# A nanobody against a Cytophagales DUF2384 domain-containing protein

The site on this DUF2384 domain-containing protein from Cytophagales posed a problem of mixed chemistry. Its helices and a short loop placed phenylalanine, leucine and alanine side chains among glutamates, glutamines, a lysine and an arginine. A binder had to cover nonpolar surface while accommodating polar and charged neighbours, which are costly to strip of water.

Target sequence: MVLEARKGVPATTAFEVAEAFQLQANELEAIYELSTKTLRNYSQEKKPLSPASSEKTLKIIALYNLGVEVFGEAAAFLRWLDKPAHGLDGEVPLKLLETTGGIDLVTEELQRIAHGDLS

Starting nanobody: QVQLVESGGGLVQAGGSLRLACIASGRTDSIAYMAWFRQAPGKEREFVAAINWDIGSTYYGESVKGRFTISRDNAKNTVYLQMNRLKPEDTAVYFCAASNSFSRVRVLRGNPAFWGQGTQVTVSS

Modelled complex:
């Protein structure tokens, strides 16, 4: 995963993420810190995302797969993403995806939900 | 902020073909999906077809699968609907639509952000 990020994930993958997560354009732009126009230019020119954006994309894809597994279906996972989460101190998980640290926090919360963590 | 203009409607015999076009102008960089809907007299607006602007994936209403094809020309900001093997029940006003959301569900449920004025398609028996 990390080595694949250094080679660059195709920019078209950002739009696949947008479709899977049912993003608004401004949410996609916030995650990648690029306008949809710029992302489209990269995709049409078959350019890769930056190494940092590529790593973020791979983490987001892994997070999506985990979330669907935890909730049993995509619709349930996406509903959880869009609402304040108790295990994340009331933060909305979708908004945390804008940073690698936030992605890691959401991933950890999904892992806790999957394992029924009792502390 | 997006203008959509349809063309290509008309009168055609059953079994015939028509090709609709929809040209988008204005703030087209916000478009995530383009779609076609139709409305027959006395009926509710019906989803016909949609295309993801960026990855080109296509979706069709059950009544038109195998007969209609949606396509796009991003250089011309244009989406097309090729309608083959037309039936009298295809008679309707056809509307072009655009969504600024990457949610396929929102598009399929008939809630896109922008609409054209429509073009009449009449299929005679």
């Amino acid at each position: 995963m990390v080595l694949e990020a250094r080679k660059g994930v195709p920019a078209t993958t950002a739009f696949e993420v947008a479709e899977a997560f049912q993003l608004q354009a401004n949410e996609l732009e916030a995650i990648y810190e690029l306008s949809t126009k710029t992302l489209r230019n990269y995709s049409q020119e078959k350019k890769p995302l930056s190494p940092a954006s590529s790593e973020k994309t791979l983490k987001i894809i892994a997070l999506y797969n985990l979330g669907v597994e935890v909730f049993g279906e995509a619709a349930a996972f996406l509903r959880w993403l869009d609402k304040p989460a108790h295990g994340l101190d009331g933060e909305v998980p979708l908004k945390l995806l804008e940073t690698t640290g936030g992605i890691d926090l959401v991933t950890e919360e999904l892992q806790r939900i999957a394992h029924g963590d009792l502390s | 902020q997006v203008q959509l203009v349809e063309s290509g409607g008309g009168l055609v015999q059953a079994g015939g073909s028509l090709r609709l076009a929809c040209i988008a102008s204005g703030r087209t960089d916000s478009i995530a999906y383009m779609a076609w809907f139709r409305q027959a007299p006395g009926k509710e607006r019906e989803f016909v077809a949609a295309i993801n602007w960026d990855i080109g994936s296509t979706y069709y209403g059950e009544s038109v699968k195998g007969r209609f094809t949606i396509s796009r020309d991003n250089a011309k900001n244009t989406v097309y609907l090729q309608m083959n093997r037309l039936k009298p029940e295809d008679t309707a006003v056809y509307f072009c639509a655009a969504s600024n959301s990457f949610s396929r569900v929102r598009v399929l449920r008939g809630n896109p952000a922008f609409w054209g004025q429509g073009t009449q398609v009449t299929v005679s028996s």

All structures and outcomes here were predicted by a model, and none was tested experimentally. Residues are numbered sequentially along each chain, not by an antibody scheme. Every edit was in the binder, and each variant was built on and compared with the working design, the best one up to that point.

The 125-residue starting nanobody used all three binding loops. CDR1 lay against target Thr36, Lys37 and Arg40, while CDR2 covered target Phe15, Glu16 and Arg40. Binder Tyr33 and Tyr59 hydrogen-bonded to target Glu19. CDR3 met the target loop and set binder Phe102 among nonpolar side chains.

## The CDR2 rim and the CDR1 backbone

Ser57Ala removed the hydroxyl from a CDR2 serine that only grazed target Glu19. The predicted binding verdict was neutral, and the working design stayed as it was. The alanine made no lasting contact, although binder Ile55 now packed against target Glu19. The hydroxyl had probably contributed little.

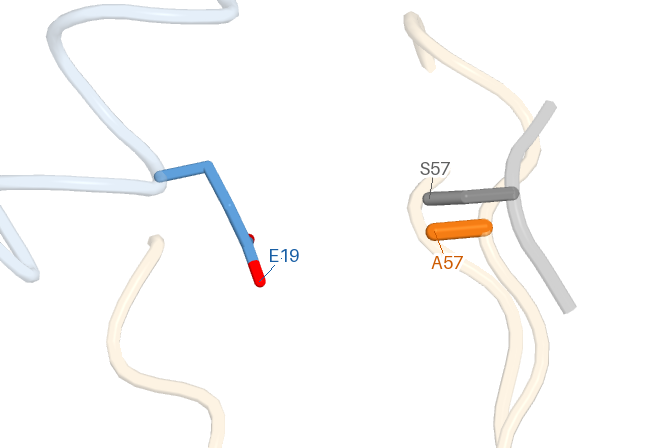
Ser57Ala is shown beside target Glu19, with the old side chain in gray, the new one in orange and the target in blue. These views use one predicted model apiece and draw its polar contacts as dashes; the text follows the consensus of the predictions, so the two can differ.

Asp29Tyr + Asn100Gly changed CDR1 and CDR3 together. Binder Asp29 had hydrogen bonds involving backbone with target Thr36 and Arg40 and rested against target Lys37, while binder Asn100 only brushed target Gln24 and Ala25. Computationally, this variant bound far less favorably than the working design. It could not be placed reliably, so its contacts were unknown. A bulky ring may have disturbed CDR1, or glycine may have loosened CDR3, but the effects could not be separated.

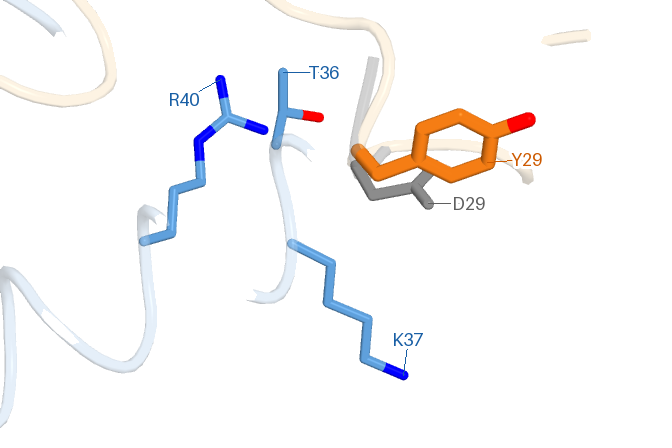
Asp29Tyr is shown near target Thr36, Lys37 and Arg40, with the variant laid onto the earlier design's pose.

Asp29Val + Ile31Tyr replaced the same aspartate along with a CDR1 isoleucine that had a backbone hydrogen bond to target Arg40. With these edits, the complex was predicted to be about as stable as before, and neither was kept. Binder Val29 retained only a glancing contact with target Arg40, Tyr31 preserved the backbone bond, and Ile55 gained packing against target Glu19. The aspartate thus appeared dispensable, at least in this pairing. Position 31 may have tolerated a new side chain because it bonded through its backbone.

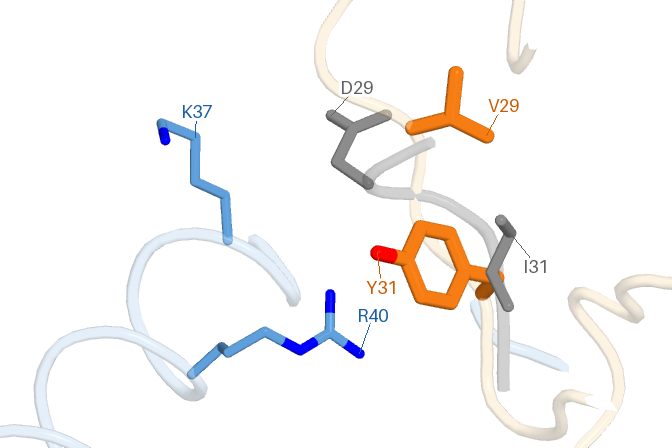
Asp29Val + Ile31Tyr is shown with target Lys37 and Arg40.

## CDR3 at the target loop

Ser103Leu replaced a CDR3 serine that both hydrogen-bonded to and packed against target Gln22. The edit made the nanobody a looser binder in the model and was dropped. No dependable pose emerged. A leucine side chain cannot hydrogen-bond and needs more room, and either property could have counted against it beside a glutamine.

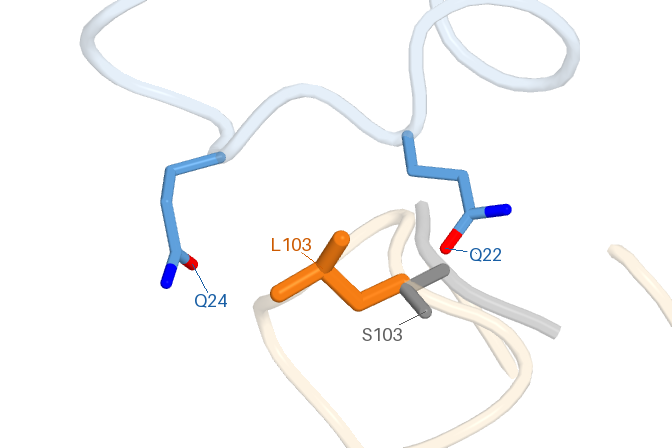
Ser103Leu is shown with target Gln22 and Gln24.

## CDR2 around target Phe15 and Arg40

Asp54Phe put an aromatic ring in place of a CDR2 aspartate that lay against target Phe15 and formed a salt bridge with target Arg40. Carrying it, the nanobody was predicted to be a weaker binder than the working design. Its placement was uncertain. Phenylalanine can in principle stack on either target residue, but that apparently did not make up for the lost charge pair.

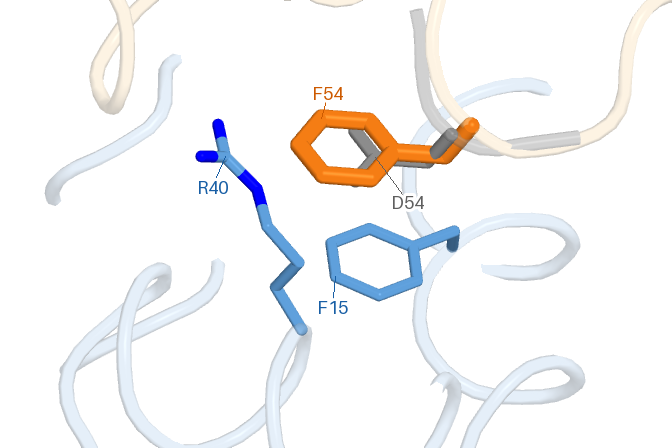
Asp54Phe is shown with target Phe15 and Arg40.

Ile55Ser exchanged the neighbouring isoleucine, which rested on target Phe15 and Glu16, for a small polar residue. Here the computed verdict was strongly unfavorable. The model found no convincing bound arrangement. Serine probably offered too little hydrocarbon to cover the target's ring and the nonpolar stem of its glutamate.

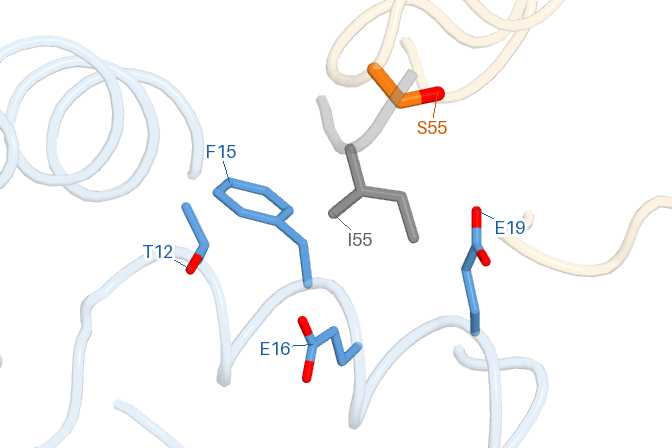
Ile55Ser is shown with target Thr12, Phe15, Glu16 and Glu19.

Asp54Glu kept the charge that paired with target Arg40 but lengthened the side chain beside target Phe15 by a methylene. In the calculation, this variant bound less favorably than the working design. Without a reliable pose, the fate of the salt bridge was unknown. Charge alone seemed insufficient, and aspartate's shorter reach may have placed the carboxylate better.

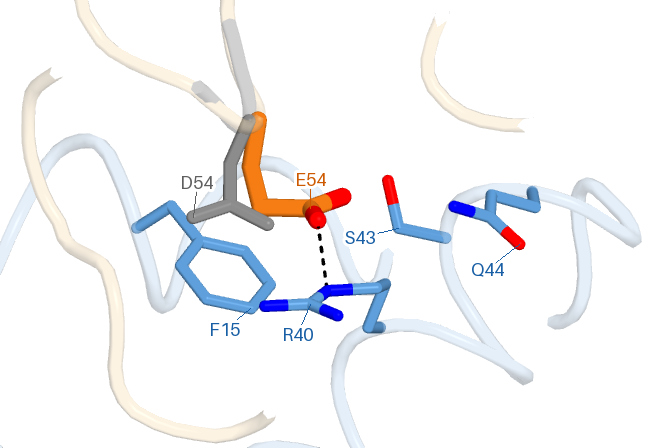
Asp54Glu is shown with target Phe15, Arg40, Ser43 and Gln44.

Asp54Glu + Ser57Gln lengthened the same salt-bridging residue and put an amide where serine had skimmed target Glu19. With both edits, the complex was expected to be less stable. The binder again could not be positioned with confidence. Since Asp54Glu had been unfavorable alone, the simplest reading was that glutamine did not rescue it.

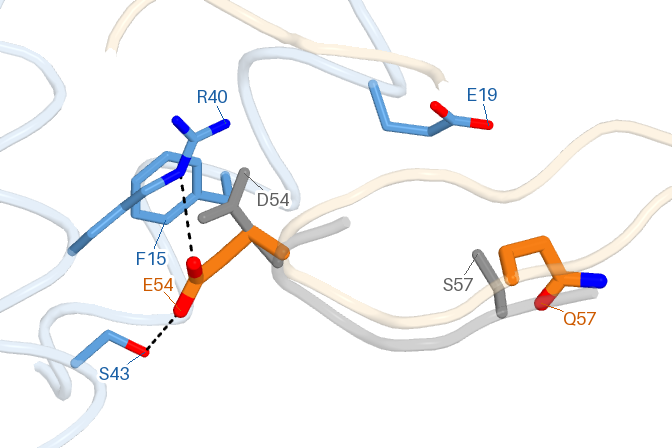
Asp54Glu + Ser57Gln is shown with target Phe15, Glu19, Arg40 and Ser43.

Ile55Thr kept the branching of the isoleucine on target Phe15 and Glu16 in a smaller side chain bearing a hydroxyl. The edit was predicted to loosen binding, and it was not kept. Threonine still touched both target residues, so the loss probably reflected thinner, more polar packing. The penalty was milder than with serine, consistent with a preference for nonpolar bulk.

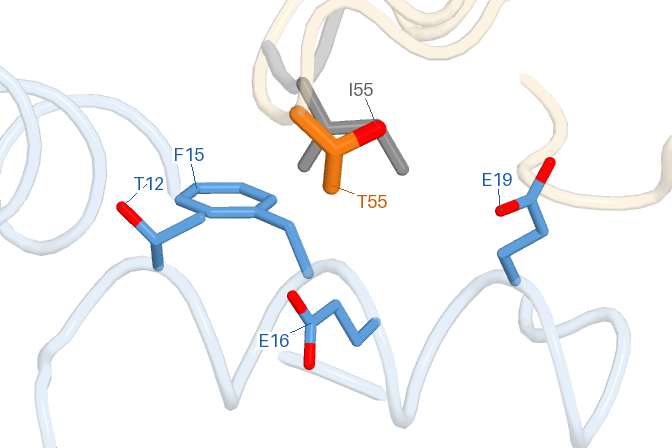
Ile55Thr is shown with target Thr12, Phe15, Glu16 and Glu19.

Ser30Asn + Ile55Leu changed a CDR1 serine that scarcely reached target Arg40 and swapped the isoleucine on target Phe15 and Glu16 for its isomer. Carrying the pair, the nanobody was modelled as a stronger binder, and it became the working design. Binder Asn30 now packed against target Ala25, while Leu55 kept the isoleucine's partners. The added CDR1 contact, a better fit of leucine, or both could have supplied the gain, as neither edit was tried alone.

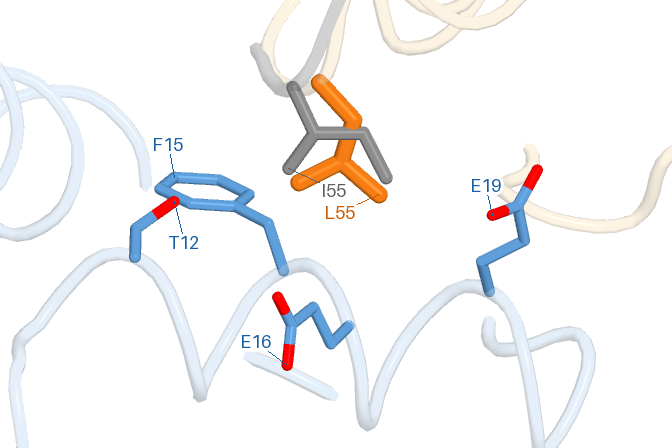
Ile55Leu is shown with target Thr12, Phe15, Glu16 and Glu19.

Trp53Tyr + Leu55Lys reduced a CDR2 aromatic that leaned on target Arg40 and put a positive charge where leucine covered target Phe15 and Glu16. The predicted verdict was heavily unfavorable. Binder Tyr53 hardly reached the arginine. Binder Lys55 formed a salt bridge with target Glu19 in place of the leucine's packing, and binder Tyr59 lost its hydrogen bond to that glutamate. Binder Asp29 regained a backbone bond to target Thr36 that the working design lacked. The new polar contacts apparently did not repay the losses, though neither edit could be blamed individually.

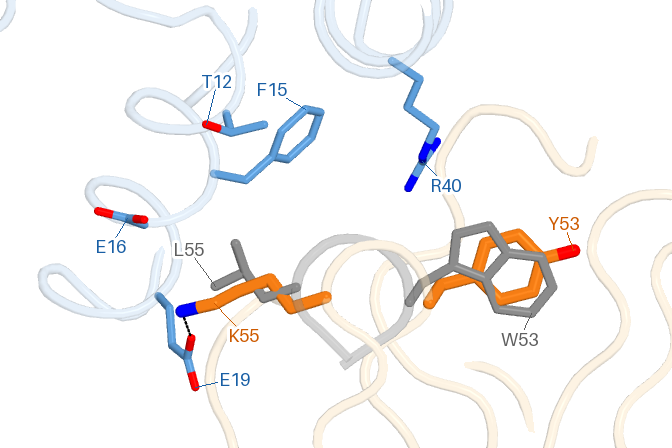
Trp53Tyr + Leu55Lys is shown with target Thr12, Phe15, Glu16, Glu19 and Arg40.

## CDR3 and CDR2 around the nonpolar patch

Phe102Met replaced the CDR3 ring that nestled among target Phe15, Ala18, Leu23, Ala25 and Leu28, at a position joined to target Leu23 by a backbone-to-backbone hydrogen bond. Computationally, the variant bound far less favorably than the working design. No trustworthy pose was obtained. Methionine is also nonpolar, so the result suggested that this patch needed the breadth and rigidity of a ring.

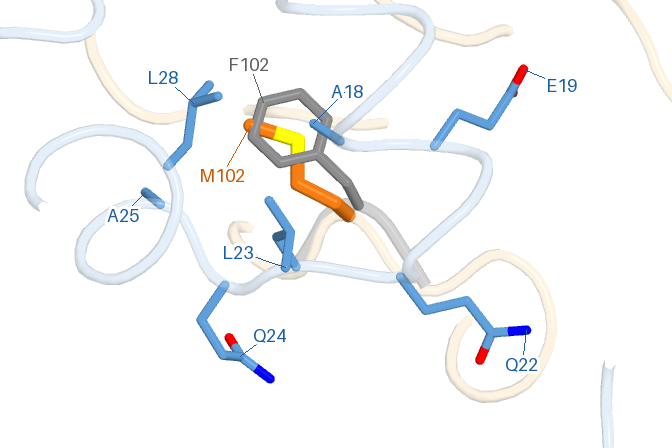
Phe102Met is shown with target residues including Ala18, Leu23, Ala25 and Leu28.

Leu55Arg introduced a positive charge, this time as a single edit, in place of the CDR2 leucine on target Phe15 and Glu16. With it, the complex was predicted to be much less stable. Like lysine, arginine gave up that packing for a salt bridge with target Glu19. Binder Tyr59 again lost its bond to the glutamate, and binder Asp29 regained its backbone bond to target Thr36. A surface salt bridge competes with water, and this one was probably worth less than the contacts it displaced.

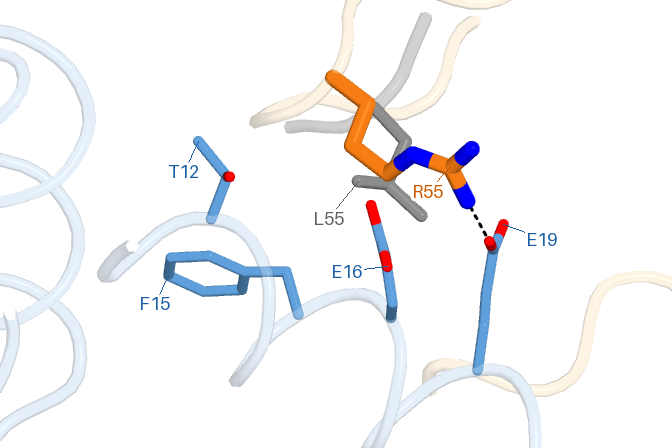
Leu55Arg is shown with target Thr12, Phe15, Glu16 and Glu19.

Phe102Tyr added a hydroxyl to the CDR3 ring seated among target Phe15, Ala18, Leu23, Ala25 and Leu28. The edit made the nanobody a much tighter binder in the model and entered the working design. Tyrosine kept the backbone bond to target Leu23 and all the packing except that against Leu23 itself. Elsewhere, binder Asp29 regained its backbone bond to target Thr36, and binder Trp53 stopped packing against target Arg40. These contacts did not explain so large a gain, and no hydrogen-bond partner was identified for the hydroxyl.

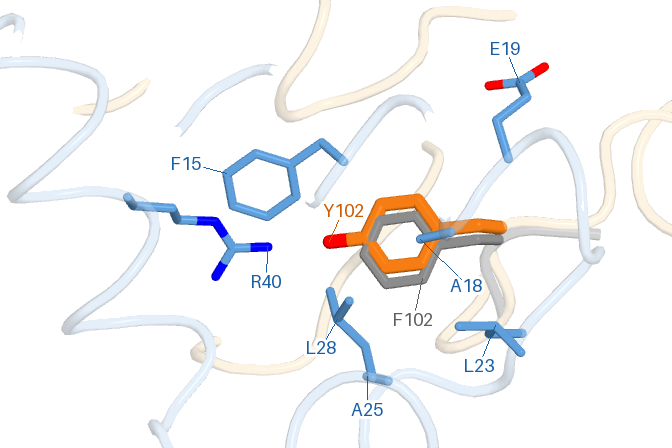
Phe102Tyr is shown with target residues including Phe15, Ala18, Leu23, Ala25 and Leu28.

Ala113Gly removed a methyl group farther along CDR3, at a position with no persistent target contact. Carrying it, the nanobody was predicted to bind more strongly, and the edit was carried forward. Glycine made no lasting contact either, so the interface offered no direct explanation. Its greater backbone freedom may have helped the loop settle.

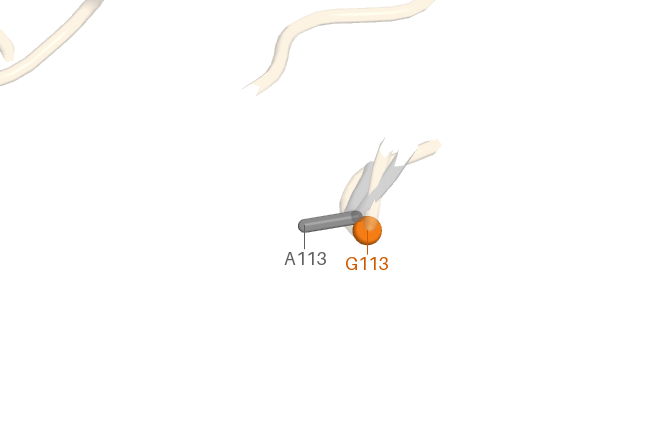
Ala113Gly is shown with no target residue near enough to be drawn.

## CDR2 facing target Arg40 and Glu19

Asp54Leu substituted an uncharged side chain of similar shape for the aspartate that still touched target Phe15 and paired with target Arg40. The modelled verdict was strongly unfavorable. Leucine packed against target Phe15, Arg40 and Ser43, but the salt bridge was gone. Packing was also lost between binder Tyr33 and target Glu19, and between binder Tyr102 and target Ala25. Together with the glutamate result, this suggested that the position needed both negative charge and short reach.

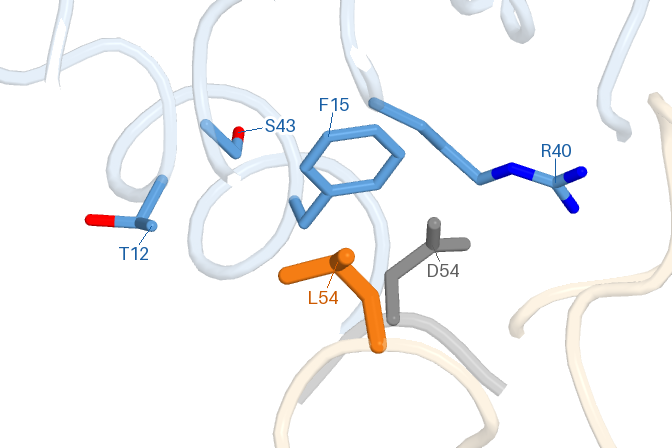
Asp54Leu is shown with target Thr12, Phe15, Arg40 and Ser43.

Asn30Ser + Asp54Phe reverted the CDR1 asparagine, which by then touched target Ala25 and hydrogen-bonded to target Thr36, and replaced the same salt-bridging aspartate. In the calculation, the variant bound far less favorably than the working design. Binder Ser30 only skimmed target Ala25, Glu29 and Thr36, while binder Phe54 spread over target Thr12, Phe15, Arg40 and Ser43. Binder Tyr102 traded packing against target Ala25 for Leu23, and binder Tyr33 lost its packing against target Glu19. Broader coverage again seemed a poor substitute for the salt bridge, although the reversion's share of the loss was unknown.

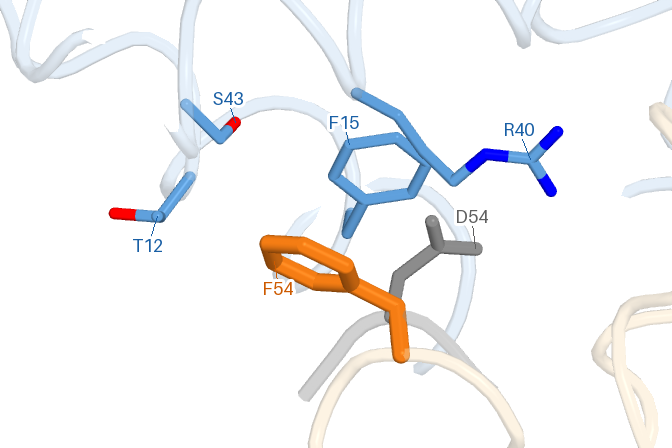
Asp54Phe is shown with target Thr12, Phe15, Arg40 and Ser43.

Asn52Glu replaced a neutral CDR2 amide that hydrogen-bonded to target Glu19. The edit was predicted to make the nanobody a looser binder and was not kept. The new carboxylate sat close to that of target Glu19, and binder Arg104 lost its salt bridge to the same residue, while binder Tyr102 gained packing against target Leu23. Repulsion in place of a hydrogen bond was the likely cause.

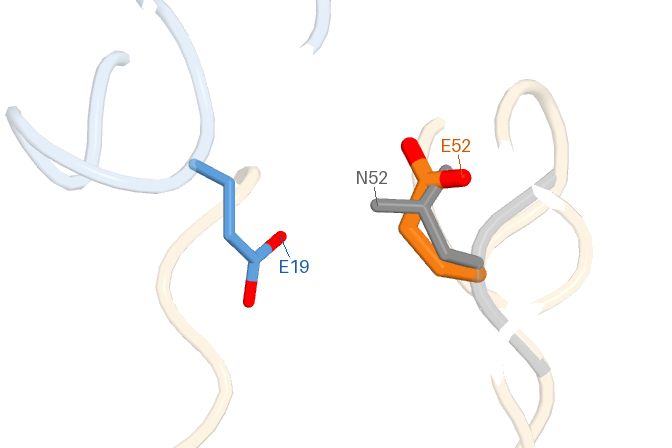
Asn52Glu is shown with target Glu19.

## The whole interface

The best design carried Ser30Asn + Ile55Leu + Phe102Tyr + Ala113Gly. It was predicted to bind far better than the starting nanobody, and its interface was modelled with confidence.

Final sequence: QVQLVESGGGLVQAGGSLRLACIASGRTDNIAYMAWFRQAPGKEREFVAAINWDLGSTYYGESVKGRFTISRDNAKNTVYLQMNRLKPEDTAVYFCAASNSYSRVRVLRGNPGFWGQGTQVTVSS

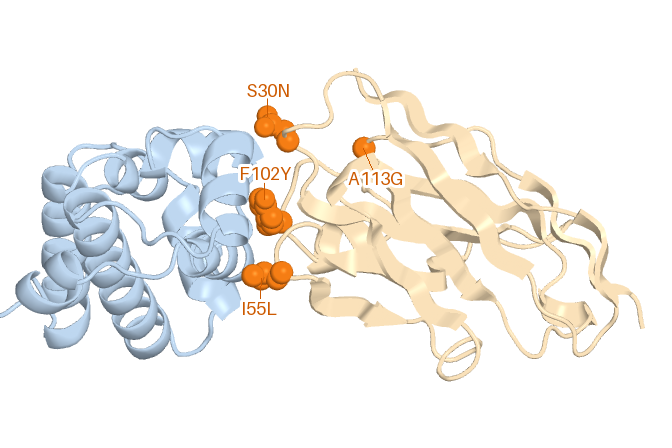
The whole final complex is shown with the target in pale blue, the binder in pale orange and the side chains that differ from the start as orange spheres.

The predictions favored nonpolar cover around target Phe15, bordered by closely matched polar partners. Binder position 102 called for an aromatic ring, with tyrosine well ahead of phenylalanine and methionine far behind. Position 55 suited leucine or isoleucine, whereas small polar or positively charged residues fared worse, even when they formed a salt bridge. Position 54 did best with aspartate facing target Arg40, and neither a longer acid nor added nonpolar packing could replace it.

Around that core, target Glu19 was already engaged by binder Tyr33, Asn52 and Arg104, and the predictions favored keeping an acid out of position 52. They also preferred serine to leucine at binder position 103, beside target Gln22. Binder Gly113 helped without steady target contact, and Asn30 was supported only by paired edits, while positions 31 and 57 appeared to allow some latitude. The main trades to avoid were giving up the salt bridge at position 54 for more packing, and giving up the packing at position 55 for a new salt bridge.